# Editing a minibinder against an acidic patch on a thioredoxin domain

The surface this binder covered was made of two helical stretches and neighbouring loops on a thioredoxin domain-containing protein from the Bacteroidota/Chlorobiota group. It was largely polar and rich in acidic side chains. The binder was a 74-residue miniprotein with three helices.

Target: MIEMILRIHKLQSARLLRRTLAFSCVMFVLSLGAHAQALETSTTLGSDAIEDGASWDDMNWVPLDEALENASEDRLVFIYVHATWCPYCGRMNTEILPRSDIQGLLSDHFETVRIDTDSKEQVQYFDQTFTEEEFAAALQNQSLPTVYFMTAEGNVLAHQPGLLPVDVMAKLLEFIGAGAYQTTSFDAFEPTVIPQTEEKP

Starting binder: SQKMIEMIELRQLKKKVKILVKQGDVEGIAEALEIAKERKEQSEDEEVRQRYQRHINRTTHDLKKAIEKRLAEQ

This is the structural model for those sequences.
Amino acid sequence: MIEMILRIHKLQSARLLRRTLAFSCVMFVLSLGAHAQALETSTTLGSDAIEDGASWDDMNWVPLDEALENASEDRLVFIYVHATWCPYCGRMNTEILPRSDIQGLLSDHFETVRIDTDSKEQVQYFDQTFTEEEFAAALQNQSLPTVYFMTAEGNVLAHQPGLLPVDVMAKLLEFIGAGAYQTTSFDAFEPTVIPQTEEKP
Amino acid sequence: SQKMIEMIELRQLKKKVKILVKQGDVEGIAEALEIAKERKEQSEDEEVRQRYQRHINRTTHDLKKAIEKRLAEQ
């Protein structure tokens, strides 16, 4: 409930600054493709739909300061707050984050940061230095796992506590990452990336 | 300093890749990826090398995505 209230407020603010986004859509409609040469290698891409990506620990995790430097209106910061003792974090790390469809969404749309609530490693938030533990407290984190979506200006656009079903997680990542939150509600959003679950034998 | 020069070069390469990705320029992205790999190998600064590695990982993903998009448009 509280997360939805935060998101609604941010969506209203973002709608006031929407005018520059309309320009990009026209350019893509006019593009000419068709030179798919030497893509015999593409025949191997049509195999099994569910393919594991890197282990969660081997994902392209970016230091917070670098993530904020790289961020833009079209590329937000995804902040995963976790701890090693957290059982639901264990499930996030083994069941959700290693999936290639989830990693694809993260790589397409976000700078990915992880914050361990028990870590004394330092992070830089603009002119301020925190430990990871202190930064989680500055986010007012109260449960694990929690993901935060942060703008290039360092503002929390939204956050989502808890372990989500994989299809809901994928929808959330696409909803935020593609900017759909600026024009529609989460419930109305039609995702294009649909995670496939294994069927019983 | 040499580190500062390398950081500026990396920032410029990141901006170039962003443009190439928006254009769907598969060949340009591939060329930029090879430049990044060469510059990483030439750098003696550990922070610069780590930043290049993260950029290489990103650009590799962008290249794969651009190739897939071009194939889907056929």

All structures and outcomes here came from computation, not from experiment.

In the starting model, the binder's third helix ran from the target's Asn60 and Glu66 region across to its Ser107 and Asp108, while the first helix reached the target's Asn70. Each candidate was made from, and compared with, the best design up to that point, called the parent.

## 1. p.Gln42Ala/p.Gln50Ala

It seemed from the prediction that the p.Gln42Ala/p.Gln50Ala variant bound more strongly than the starting design. Neither binder position, 42 in helix 2 or 50 in helix 3, had a steady contact with the target before or after. The pose shifted, and alanine's liking for helices may have helped, but the contacts did not explain the gain. This candidate became the parent.

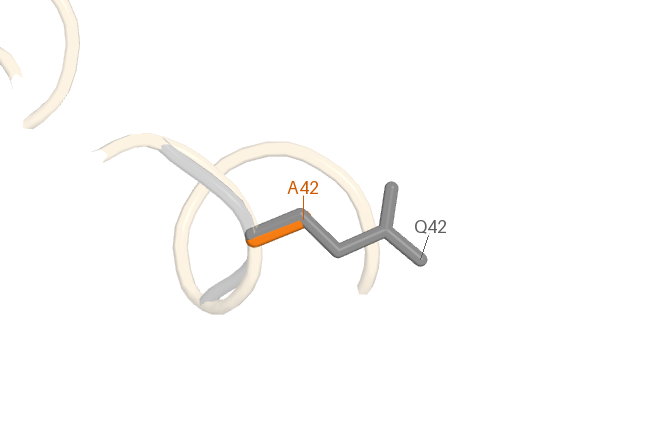
The p.Gln42Ala site with the old binder laid onto the new pose, old side chain gray and new one orange; target residues, blue in these close-ups, are too distant to appear. In every panel, a dashed line is a polar contact in that particular model; some don't hold up in repeat predictions, and the text doesn't count them.

## 2. p.Arg54Glu/p.Gln74Lys

What p.Arg54Glu/p.Gln74Lys did, basically, was reduce predicted binding sharply, leaving no reliable pose. In the parent, Arg54 of helix 3 lay against the target's Asn60, Val62, Pro63 and Glu66, with a backbone hydrogen bond to Asn60 and a salt bridge to Glu66. Glutamate would put a negative charge beside that acid. The binder's terminal Gln74 had no steady contact, so position 54 was the likelier cause. The parent stayed.

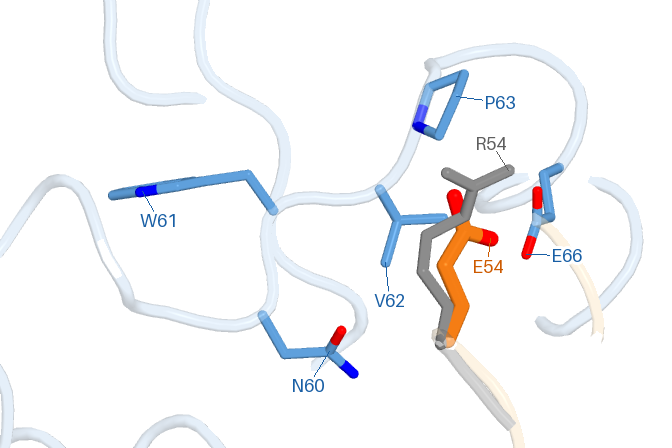
p.Arg54Glu laid onto the parent's pose, with target Asn60, Trp61, Val62, Pro63 and Glu66.

## 3. p.Arg58Gln/p.Ile67Lys

Under p.Arg58Gln/p.Ile67Lys, predicted affinity went up. The binder's Arg58, in helix 3, had formed a salt bridge with the target's Glu111, but it also pressed against the like-charged Arg75. Neutral Gln58 instead hydrogen-bonded to Arg75 and to the backbone of the target's Ser107. The pose shifted, and the binder's Lys18 gained a hydrogen bond to the backbone of the target's Asn70.

Relieving the repulsion plausibly outweighed the lost salt bridge. Position 67, further along helix 3, made no steady contact either way, though its share could not be separated. Both edits were carried forward.

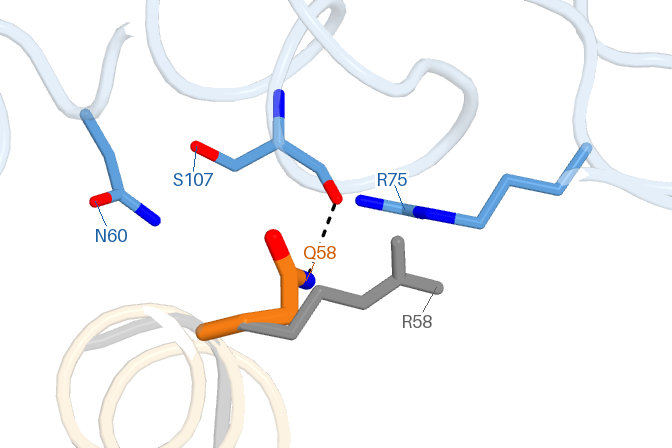
p.Arg58Gln with the old binder laid onto the new pose, near target Asn60, Arg75 and Ser107.

## 4. p.Glu41Met/p.Arg51Leu

Relative to the parent, p.Glu41Met/p.Arg51Leu was predicted to bind far worse, and its placement became uncertain. Arg51, in helix 3, had rested against the target's Glu66 and formed salt bridges with Asp65 and Glu69. Leucine offers those acids no charge, which probably mattered more than the change at Glu41, a helix 2 residue without steady contacts. Neither edit was kept.

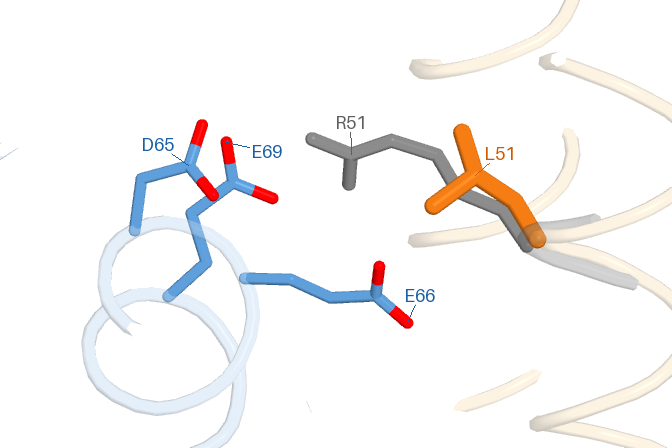
p.Arg51Leu laid onto the parent's pose, with target Asp65, Glu66 and Glu69.

## 5. p.Glu41Trp/p.Arg51Lys

Modelled binding with p.Glu41Trp/p.Arg51Lys worsened. In a shifted pose, Lys51 formed a salt bridge with the target's Glu66, but arginine's links to Asp65 and Glu69 were gone. Keeping the charge may have preserved the docking, while lysine's compact amine spanned the acids less well than arginine's broad guanidinium group. Trp41 made no steady contact, but an indirect effect remained possible. The parent was retained.

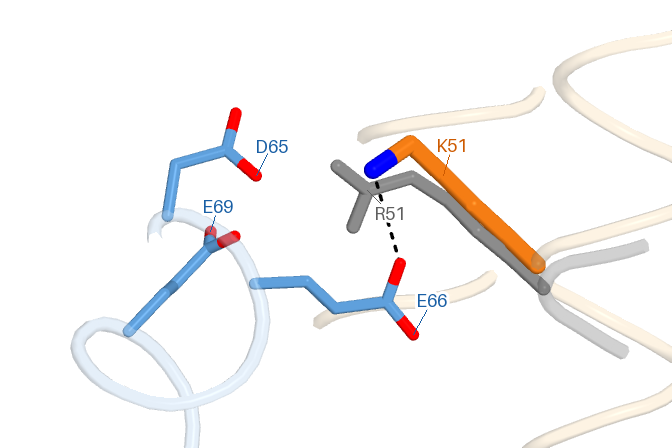
p.Arg51Lys beside target Asp65, Glu66 and Glu69.

## 6. p.Gln12Glu

Here's what p.Gln12Glu did to this binder: it raised predicted affinity. Position 12, in helix 1, had no steady target contact as either residue, although the pose moved. The new negative charge might have suited the basic residues nearby in the binder's own helix, but the interface offered no explanation. This candidate became the parent.

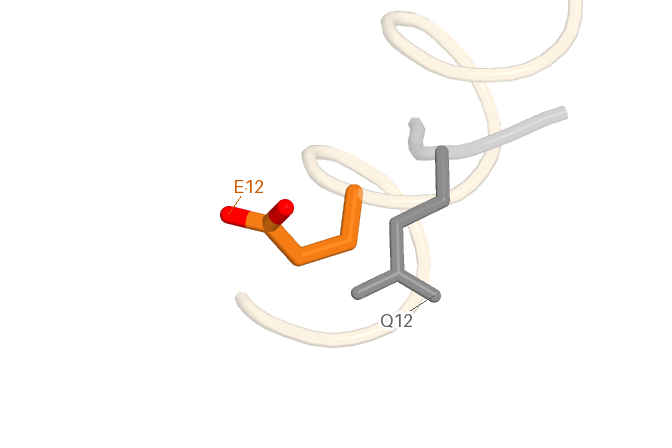
p.Gln12Glu, with no target residue close enough to draw.

## 7. p.Arg54Asn/p.Lys65Arg

The p.Arg54Asn/p.Lys65Arg variant seemed, in the model, to bind far less strongly than the parent, with no dependable docking. Asparagine is too short to copy Arg54's reach along the target's Asn60, Val62 and Pro63, and it has no charge for Glu66. The binder's Lys65, late in helix 3, had paired with the target's Asp108, which arginine could in principle also do. Suspicion therefore fell mainly on position 54, and the pair was dropped.

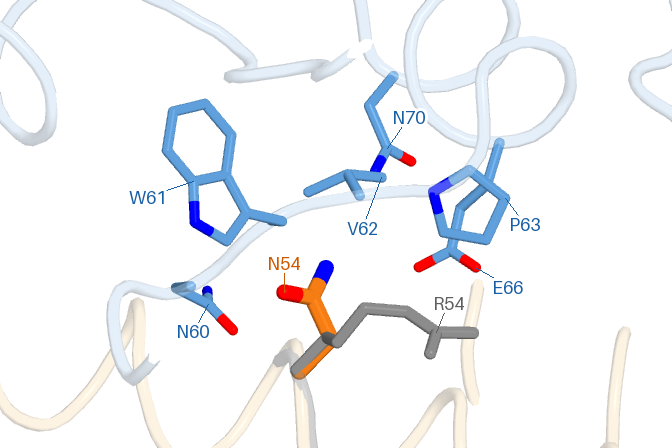
p.Arg54Asn laid onto the parent's pose, with target Asn60, Trp61, Val62, Pro63, Glu66 and Asn70.

## 8. p.Arg39Gln/p.Glu44Gln

What p.Arg39Gln/p.Glu44Gln did was leave predicted binding about as it was. The binder's position 39, in helix 2, and position 44, in the following loop, had no steady target contacts before or after. Removing these opposite charges left the net charge intact, and the pose shifted without clear benefit. The parent stayed.

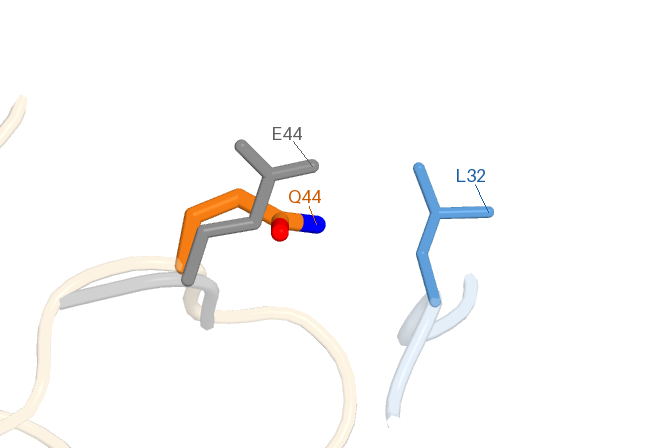
p.Glu44Gln with the old binder laid onto the new pose, near target Leu32.

## 9. p.Ile29Leu

Under p.Ile29Leu, computed affinity held roughly steady. This exchanged similar hydrophobic side chains in helix 2, and neither engaged the target consistently. The edit was not carried forward.

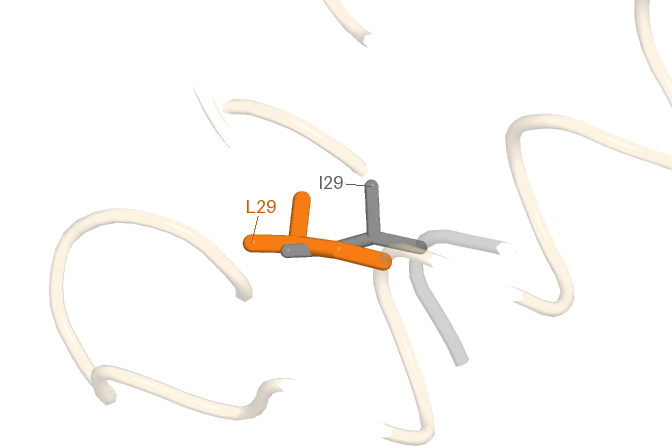
p.Ile29Leu, with no target residue within drawing range.

## 10. p.Lys14Arg/p.Asn57Ala

Relative to the parent, p.Lys14Arg/p.Asn57Ala was expected to bind about the same. In helix 1, Arg14 kept lysine's hydrogen bond to the target's Asn70, nestled against that residue and added a salt bridge to Glu111. In helix 3, Ala57 still touched the target's Asn60 but lost asparagine's hydrogen bond to it. The pose also shifted. A gain and a loss may have cancelled, or neither may have mattered much. The parent was retained.

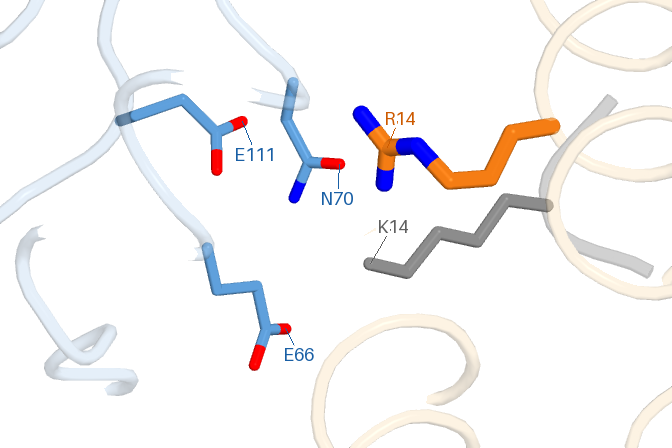
p.Lys14Arg beside target Glu66, Asn70 and Glu111.

## 11. p.Val26Ile/p.Lys37Leu

Predicted binding with p.Val26Ile/p.Lys37Leu held at about the parent's level. Both positions lay in helix 2, and although the pose moved, neither the old nor the new side chains found a steady partner on the target. The added hydrophobicity brought no evident benefit and was not kept.

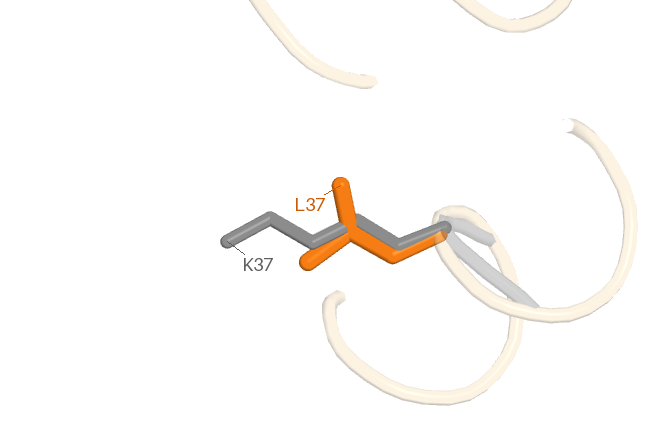
p.Lys37Leu, with no target residue near enough to show.

## 12. p.Arg54Ser

Here's what p.Arg54Ser did: it lowered predicted affinity drastically, and no trustworthy pose remained. As a lone edit, it showed that losing Arg54 was enough to undo the modelled interface. Serine presumably could neither cover the target's Val62 and Pro63 nor reach Glu66. The parent stayed.

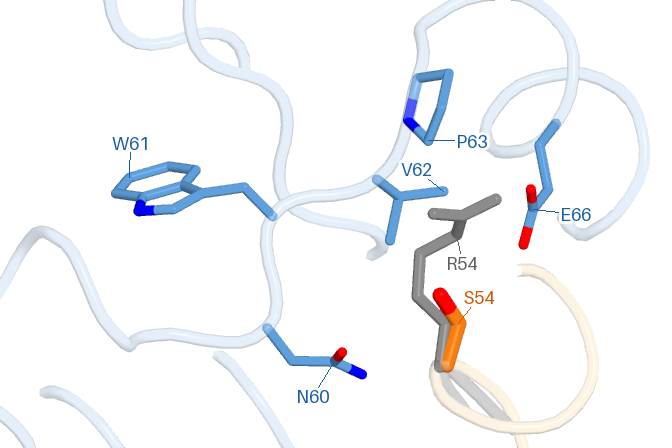
p.Arg54Ser laid onto the parent's pose, with target Asn60, Trp61, Val62, Pro63 and Glu66.

## 13. p.Lys14His/p.Arg51Gly

It seemed from the prediction that p.Lys14His/p.Arg51Gly bound far less strongly than the parent, with no convincing placement. In this parent, Arg51 lay against the target's Glu66 and paired with Glu69. Glycine removes that side chain entirely and tends to loosen helices. Histidine, shorter than lysine and mostly neutral, may also have lost the hydrogen bond to the target's Asn70. The effects could not be separated, and both edits were discarded.

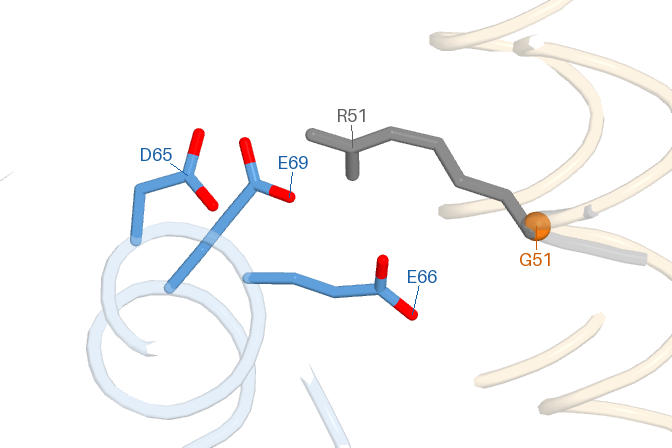
p.Arg51Gly laid onto the parent's pose, with target Asp65, Glu66 and Glu69.

## 14. p.Arg51Phe/p.Asn57Tyr

What p.Arg51Phe/p.Asn57Tyr did was cut predicted binding severely, leaving the docking unresolved. Phenylalanine has bulk but cannot replace Arg51's salt bridge to the target's Glu69, which fitted the outcomes with leucine and glycine. Tyrosine may also have crowded the target's Asn60, where the smaller Asn57 had hydrogen-bonded. The parent stayed.

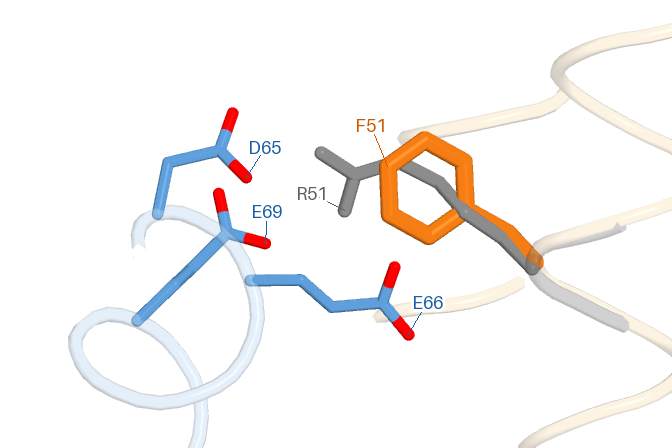
p.Arg51Phe laid onto the parent's pose, with target Asp65, Glu66 and Glu69.

## 15. p.Arg54Trp

Under p.Arg54Trp, computed affinity fell steeply, and the binder had no credible pose. Tryptophan is large enough to cover a surface like the target's Val62 and Pro63, but it is rigid and cannot form a salt bridge with Glu66. Together with serine, it suggested that the site needed arginine's charge and flexible reach, and that size alone would not do. The edit was dropped.

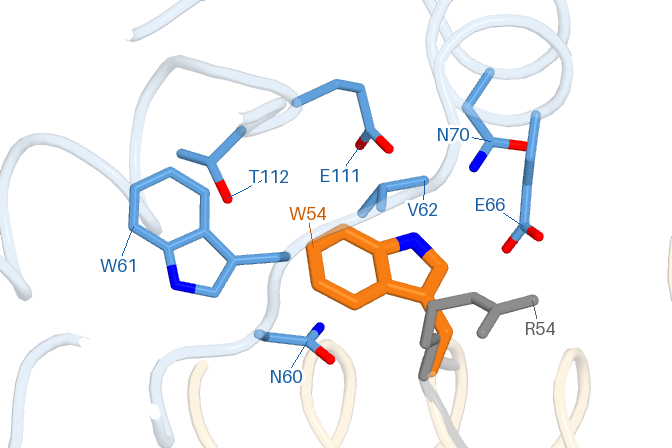
p.Arg54Trp laid onto the parent's pose, with target Asn60, Trp61, Val62, Glu66, Asn70, Glu111 and Thr112.

## 16. p.Glu68Asn

Relative to the parent, p.Glu68Asn was predicted to bind much the same. Although position 68 lay on helix 3, neither side chain made a steady target contact. Removing this acid gave no clear advantage, so the parent remained.

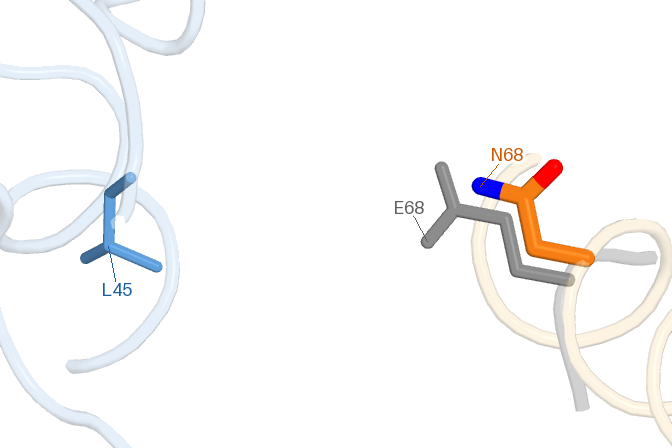
p.Glu68Asn near target Leu45.

## What this target wants

The best design was candidate 6, carrying p.Gln12Glu/p.Gln42Ala/p.Gln50Ala/p.Arg58Gln/p.Ile67Lys. Its modelled interface was confident, and it was predicted to bind far better than the start.

Final binder: SQKMIEMIELRELKKKVKILVKQGDVEGIAEALEIAKERKEASEDEEVRARYQRHINQTTHDLKKAKEKRLAEQ

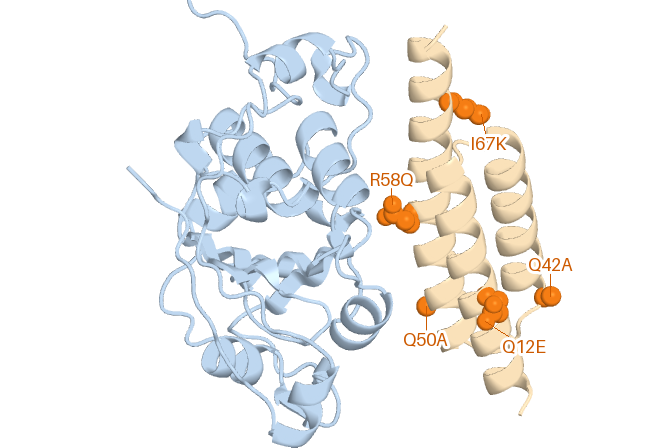
The final complex, with the target pale blue, the binder pale orange and the side chains that differ from the start as orange spheres.

The predictions favored a helix 3 that presented arginines to the target's acids. The clearest case was the binder's Arg54, lying along the target's Asn60, Val62 and Pro63 and pairing with Glu66. Arg51, facing Glu66 and Glu69, also appeared important, though it was never edited alone. At position 58, the predictions favored a neutral hydrogen-bonding side chain beside the target's Arg75, with the same caveat.

Polar contacts completed the interface: the binder's Lys14 met Asn70, Asn57 met Asn60, His61 met Ser107 and Asp108, and Lys65 paired with Asp108. Arginine at 14 and alanine at 57 were tolerated together, while His61 went untested. The other retained edits, at 12, 42, 50 and 67, made no steady contacts and offered no clear rule.

The predictions argued against replacing Arg54, against uncharged residues or even lysine at 51, and probably against a positive charge next to the target's Arg75.